Exploring a minibinder interface with YybR

A tryptophan, set beside a lysine on a helix, was the landmark of this site on YybR, a putative helix-turn-helix transcriptional regulator. Our binder was a helical miniprotein of 74 residues. Every structure and outcome here was computed, and none was measured in an experiment.

The target sequence: MADGSGLDELVGERRRLLDEVLDKWSISVLMLLCDSPQRFSRLKRSLGGITQKSLTLTLRRLERNGMVERIVISSSPVAVEYRITELGRSIESPLVAMSEWAVANLTAVDQARARYDARLDADGEGRGSR

The starting binder: SSDDDDEALEEIFSRLFEEFLESYFRSVADFYADRAPLFSPEERAEIIKRLLRANHRRFIANVQRGVAAFRAAN

This is the structural model for those sequences.
């Protein structure tokens, strides 16, 4: 059984993974690679304004996390492709599920926000002057 | 300078990425308002995956156009 220090470390690692996978560069790389394996230069061109440094770091992070693999496809001259893994493809399902949840619950969330804001406005007339 | 250009281009990407998310969520909401009850949960998930992919392809095209316009102006 992990103590509190071990549990805090485990939670931190899961949070870090989510940050690394759900950032806009990572999502776009994964979605491009869902269509087909691609060379670095094609990914860079497709993503437009990404720097070589940022794309390199993004691909290394995705590779380290098991979402992408780097494949040498020839050796003379050396040619490399990036390919999404099954683990990388698996992110699509939770994205879809979160989208469905958001669409199904936005009305309830909006109603809760309106109720909260109405109570805050009633209180805020006295607080706003202070 | 190239650092100022990099920052401007990342801003273009970020703004268009937010627009992509908005467009995607709108397409999911439209599907749910119009046709979703005709499909099983598994079929709905597959349709939404296709919506995600289509919206992302459009986003990539928009990024390419935005970068080209920025470079032509600068």
């Amino acid at each position: 059984m992990a103590d509190g220090s071990g549990l805090d470390e485990l939670v931190g690692e899961r949070r870090r993974l989510l940050d690394e996978v759900l950032d806009k560069w990572s999502i776009s790389v994964l979605m491009l690679l869902c269509d087909s394996p691609q060379r670095f230069s094609r990914l860079k061109r497709s993503l437009g304004g990404i720097t070589q440094k940022s794309l390199t770091l993004t691909l290394r992070r995705l590779e380290r996390n098991g979402m992408v693999e780097r494949i040498v496809i020839s050796s003379s001259p050396v040619a490399v492709e990036y390919r999404i893994t099954e683990l990388g493809r698996s992110i699509e399902s939770p994205l879809v599920a979160m989208s469905e949840w958001a669409v199904a619950n936005l009305t309830a969330v909006d109603q809760a926000r309106a109720r909260y804001d109405a109570r805050l406005d009633a209180d805020g007339e006295g607080r706003g002057s202070r | 300078s190239s650092d100022d250009d990099d920052e401007a281009l990342e801003e273009i990407f970020s703004r268009l990425f937010e627009e992509f998310l908005e467009s995607y969520f709108r397409s999911v909401a439209d599907f749910y308002a119009d046709r979703a009850p005709l499909f099983s949960p598994e079929e709905r998930a597959e349709i939404i995956k296709r919506l995600l992919r289509a919206n992302h392809r459009r986003f990539i095209a928009n990024v390419q156009r935005g970068v080209a316009a920025f470079r032509a102006a600068n």

The binder's first helix ran from target T51, past that tryptophan, W25, and its neighbour K24, to S99, E100 and V103. Its second helix met target V96, E92, M31, S28, L32 and the loop at G48. Each round made one change to the best design so far, which we will call the parent sequence.

Round 1. Once R44E was made, the binder was predicted to grip the target about as tightly as the parent sequence did. In the second helix, R44 had only grazed target E100. The new glutamate put a negative charge near that acid, yet no clear penalty followed, perhaps because side chains at the rim can relax into water. Arginine stayed.

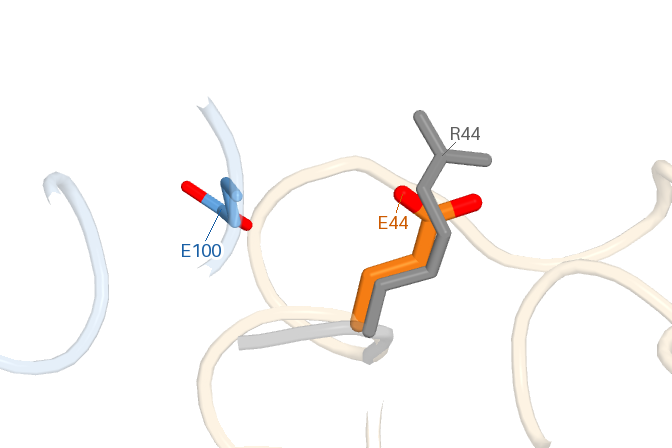
R44E beside target E100, with the old side chain in gray, the new one in orange and target residues in blue. Dashes in these pictures mark polar contacts in a single prediction; a bond that most other predictions lack is treated as absent in the text.

Round 2. It seemed from the prediction that F13S left affinity lower. This first-helix phenylalanine had rested against target K24, W25 and L47, whereas serine reached only W25. Binder I60 also shifted from target L32 to L47. The ring had probably filled a nonpolar space that a small, polar side chain could not, and we kept it.

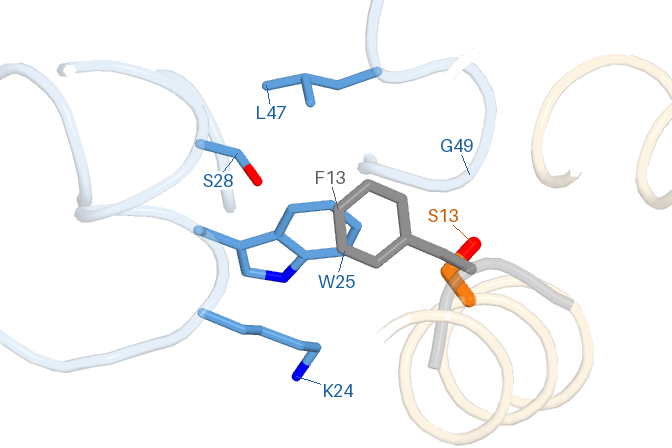
F13S with target K24, W25, S28, L47 and G49.

Round 3. The V67M variant was computed to bind about as tightly as the parent sequence. Valine, late in the second helix, lay against target G48, and the longer methionine extended to G49 as well. Covering more of this glycine loop apparently offered little, so the change was set aside.

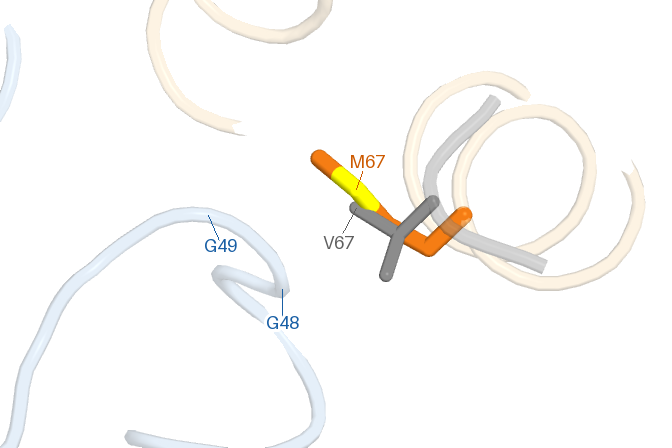
V67M next to target G48 and G49.

Round 4. Introduced into the parent sequence, D6S preserved predicted binding. The aspartate, early in the first helix, had leaned on target T51, which the shorter serine hardly reached. That suggested this outlying contact contributed little. With nothing gained, D6 remained.

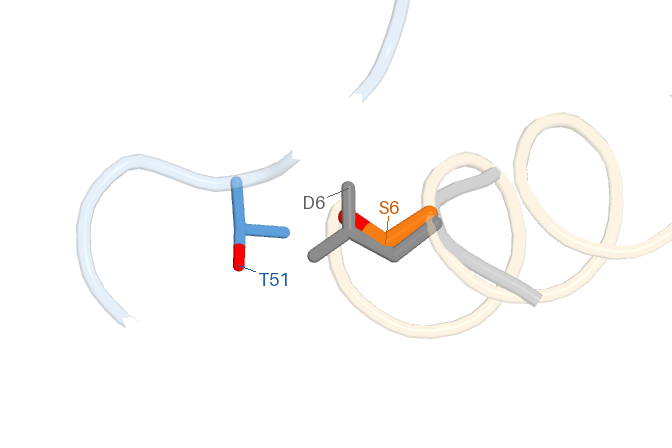
D6S beside target T51.

Round 5. With V63Y in place, the modelled grip was about as tight as before. The second-helix valine had merely brushed target L47, G48 and G49. Tyrosine settled against L47 and G48 and hydrogen-bonded to the backbone of G49. Meanwhile binder R53 met target M31 but came near the like charge of target R89. Gains and costs may have cancelled, and the parent sequence stood.

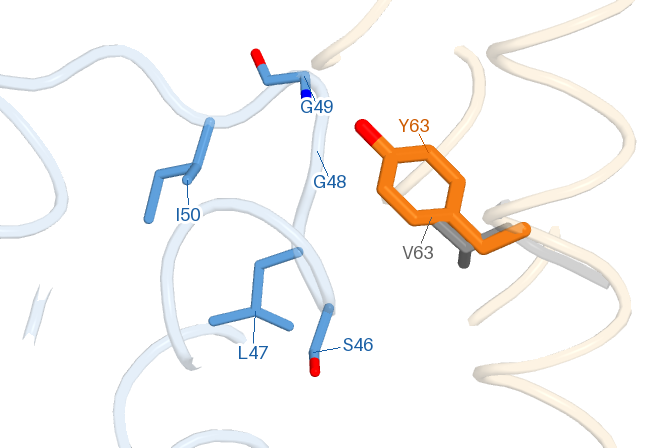
V63Y along target residues S46 to I50.

Round 6. H56L appeared to leave predicted affinity far lower. In the middle of the second helix, histidine had lain against target S28 and M31 and hydrogen-bonded to S28. Leucine held on to M31 alone, and a new contact between binder V63 and target L47 did not compensate. A flat, polar ring presumably fitted this partly polar spot better than a branched hydrocarbon. Histidine was retained.

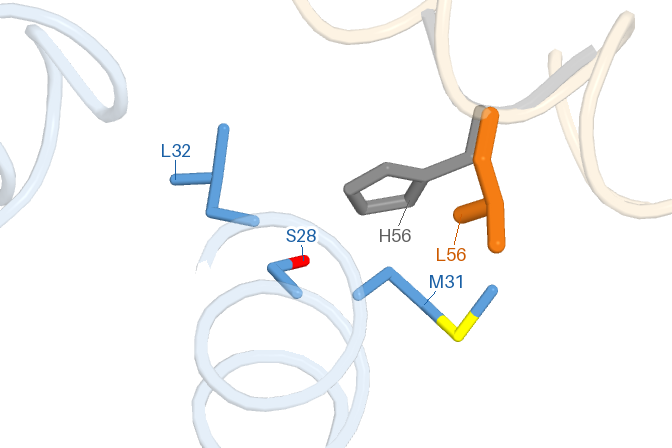
H56L with target S28, M31 and L32.

Round 7. The V28F variant was predicted to bind less tightly than the parent sequence. This first-helix valine had touched target V103, and phenylalanine reached S99 too. Elsewhere, binder E10 gained a hydrogen bond to target S54 and binder K49 met target V96, while binder Y32 stopped resting on target E100. The large ring may have nudged the helices into a poorer fit, so we stayed with valine.

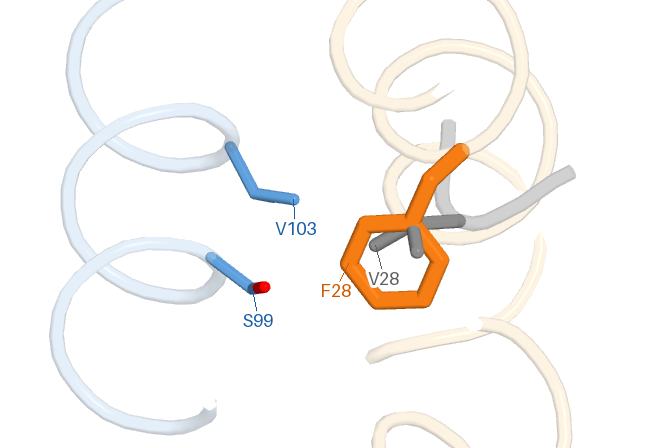
V28F facing target S99 and V103.

Round 8. Built into the second helix, I60Y greatly loosened computed binding. Isoleucine had sat against target L32 and S46. Tyrosine kept L32, gave up S46 and hydrogen-bonded to the backbone of target S28. Binder V63 also reached target G48, and binder Q64 bonded to the backbone of target R45. Those additions did not account for the drop; possibly the space suited a compact aliphatic group and was cramped for tyrosine. The change was discarded.

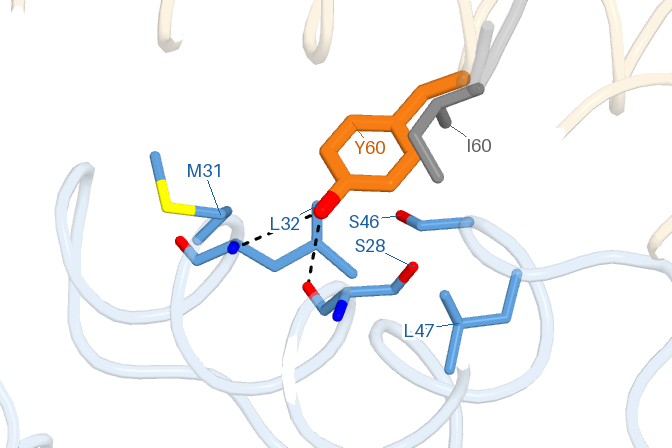
I60Y among target S28, M31, L32, S46 and L47.

Round 9. After A45P, the binder was expected to hold the target about as firmly as the parent sequence did. Alanine, in the second helix, had skimmed target V96 and E100, and proline skimmed only V96. Proline often disrupts helices, but may have been tolerated because it sat near the start of one. We left alanine in place.

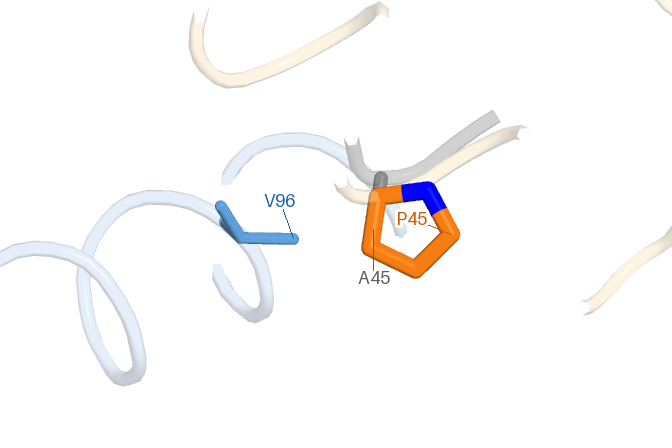
A45P near target V96.

Round 10. S14Y seemed to leave modelled affinity where it was. In the first helix, serine had hydrogen-bonded to target K24. Tyrosine instead lay against K24 and W25 and hydrogen-bonded to W25. It looked like an even exchange of one interaction for others, and serine remained.

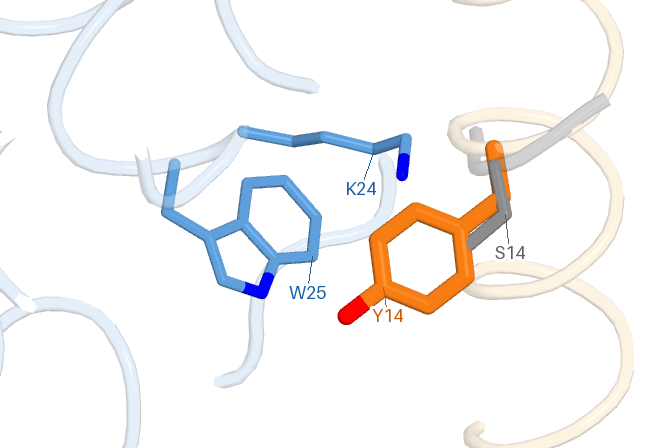
S14Y with target K24 and W25.

Round 11. The V28I variant bound about as tightly as the parent sequence in the prediction. Isoleucine touched target V103 just as valine had, suggesting room for a little extra bulk. Binder Y32 again stopped resting on target E100, so that loss alone was unlikely to explain the result with phenylalanine. The change was not adopted.

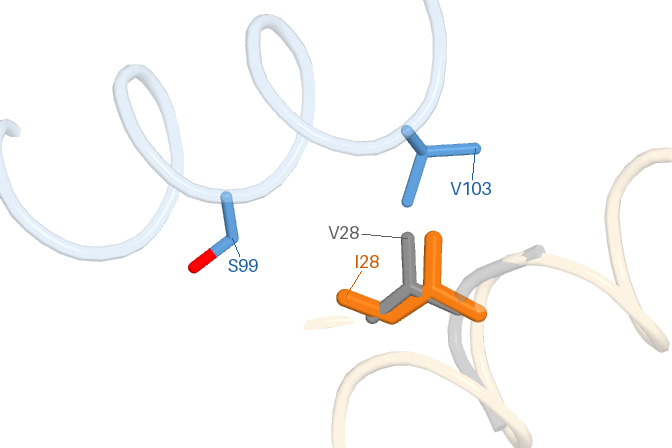
V28I facing target S99 and V103.

Round 12. Placed in the parent sequence, H56Q sharply weakened predicted binding. Glutamine kept histidine's contact with target M31 but neither touched nor hydrogen-bonded to S28. Since an amide can both donate and accept hydrogen bonds, polarity alone appeared insufficient, and the ring's shape probably mattered. Histidine stayed.

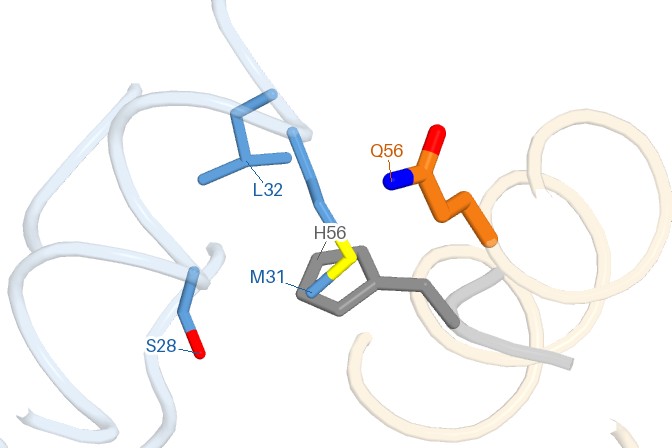
H56Q with target S28, M31 and L32.

Round 13. Once H56E was made, the computed grip was far looser than that of the parent sequence. Where histidine had spanned target S28 and M31, the glutamate variant gave no reliable binding arrangement, so we could not read its contacts. Losing the ring and bringing a charge up to methionine were plausible causes. We did not keep it.

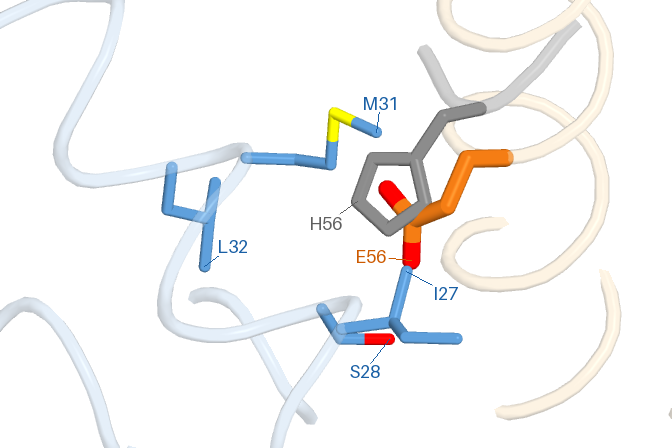
H56E with target I27, S28, M31 and L32.

Round 14. By prediction, F25L left affinity higher. Both phenylalanine and leucine, in the binder's first helix, rested on target S99, so the contacts did not explain the gain. Leucine may have fitted more easily against the target helix while remaining nonpolar. This variant became the parent sequence.

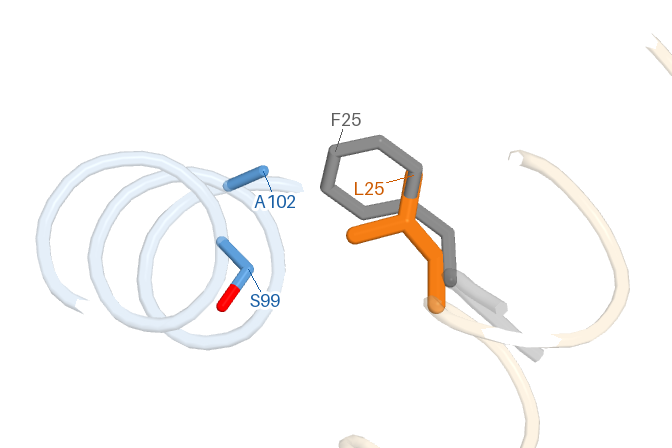
F25L beside target S99 and A102.

Round 15. The L25K variant was modelled as binding far less tightly than the new parent sequence. Leucine had lain on target S99, but lysine made no persistent contact with the target. Its charged tip likely preferred water to a place that both nonpolar side chains had occupied. Leucine was kept.

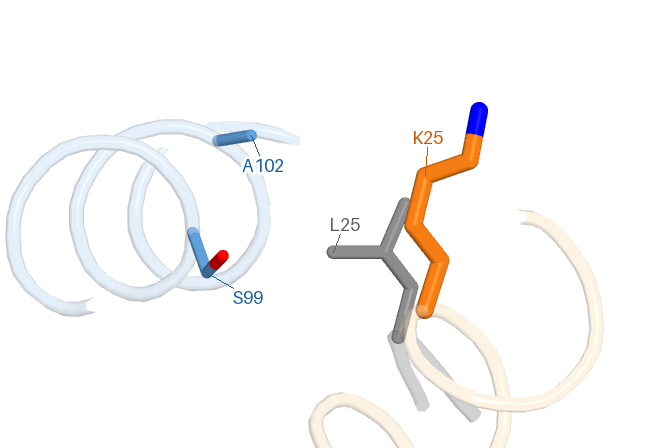
L25K beside target S99 and A102.

Round 16. Engineered into the first helix, Y32D tightened predicted binding. Tyrosine had hydrogen-bonded to target E100 and lain against E100 and V103, while aspartate touched only V103. Binder H56 also lost its hydrogen bond to target S28. These losses offered no explanation for the improvement, although removing a bulky ring may have let the helix sit better. The parent sequence now carried both F25L and Y32D.

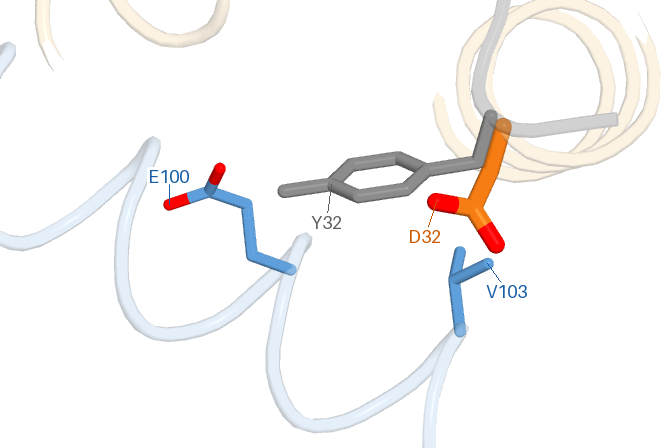
Y32D with target E100 and V103.

Round 17. With A29Y made, the binder was expected to grip far more loosely than the parent sequence did. This first-helix alanine had been tucked against target V103, and with tyrosine no dependable arrangement of the complex emerged. There was probably too little room for a ring, so alanine remained.

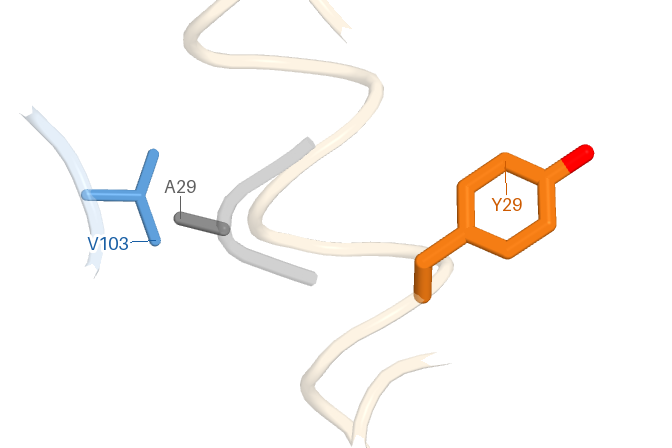
A29Y laid onto the earlier design's pose, beside target V103.

Round 18. H56T appeared to leave computed affinity far lower. Histidine had still touched target S28 and M31, whereas threonine reached only M31. New contacts from binder K49 to target E92 and from binder V63 to target L47 did not make up the difference. Because this parent sequence already lacked the hydrogen bond to S28, the ring's fit across both residues seemed the likelier requirement. Histidine stayed.

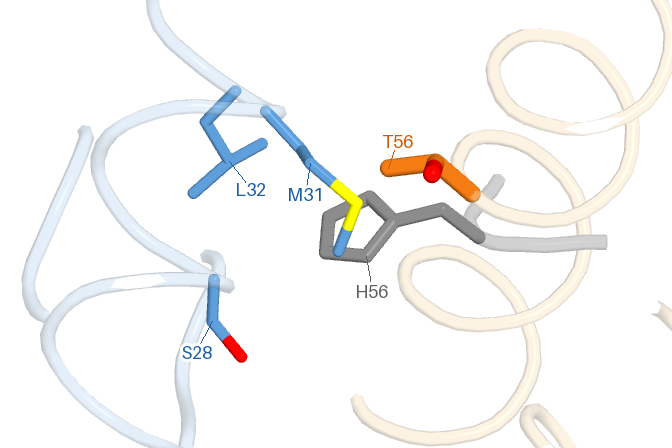
H56T with target S28, M31 and L32.

The best design overall came from round 16 and carried F25L and Y32D. It was predicted to bind far better than the starting binder, with a confidently modelled interface.

The final binder: SSDDDDEALEEIFSRLFEEFLESYLRSVADFDADRAPLFSPEERAEIIKRLLRANHRRFIANVQRGVAAFRAAN

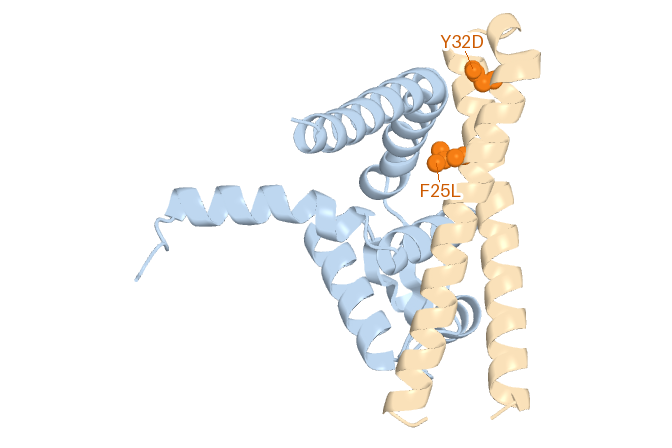
The whole final complex, with the target in pale blue, the binder in pale orange and the side chains that differ from the start as orange spheres.

So what did this target want? The predictions favored histidine at binder position 56, lying across target S28 and M31; leucine, glutamine, glutamate and threonine all did far worse. They favored phenylalanine over serine at 13, against target K24, W25 and L47, and isoleucine over tyrosine at 60, against target L32. Facing target S99 and V103, they favored modest size: leucine at 25, valine or isoleucine at 28, alanine at 29 and aspartate at 32. The choices to avoid there were lysine at 25 and large rings at 28 or 29.

Other contacts in the final model went untested by substitution: binder E10 and R53 formed salt bridges with target K24 and E92, binder Y24 hydrogen-bonded to target S99, and binder F17, I48, K49 and L52 added packing. Binder positions 6, 14, 44, 45, 63 and 67 tolerated the changes tried without benefiting. Overall, the predictions favored side chains that fitted the available space, and extra contacts or hydrogen bonds were no guarantee of a better design.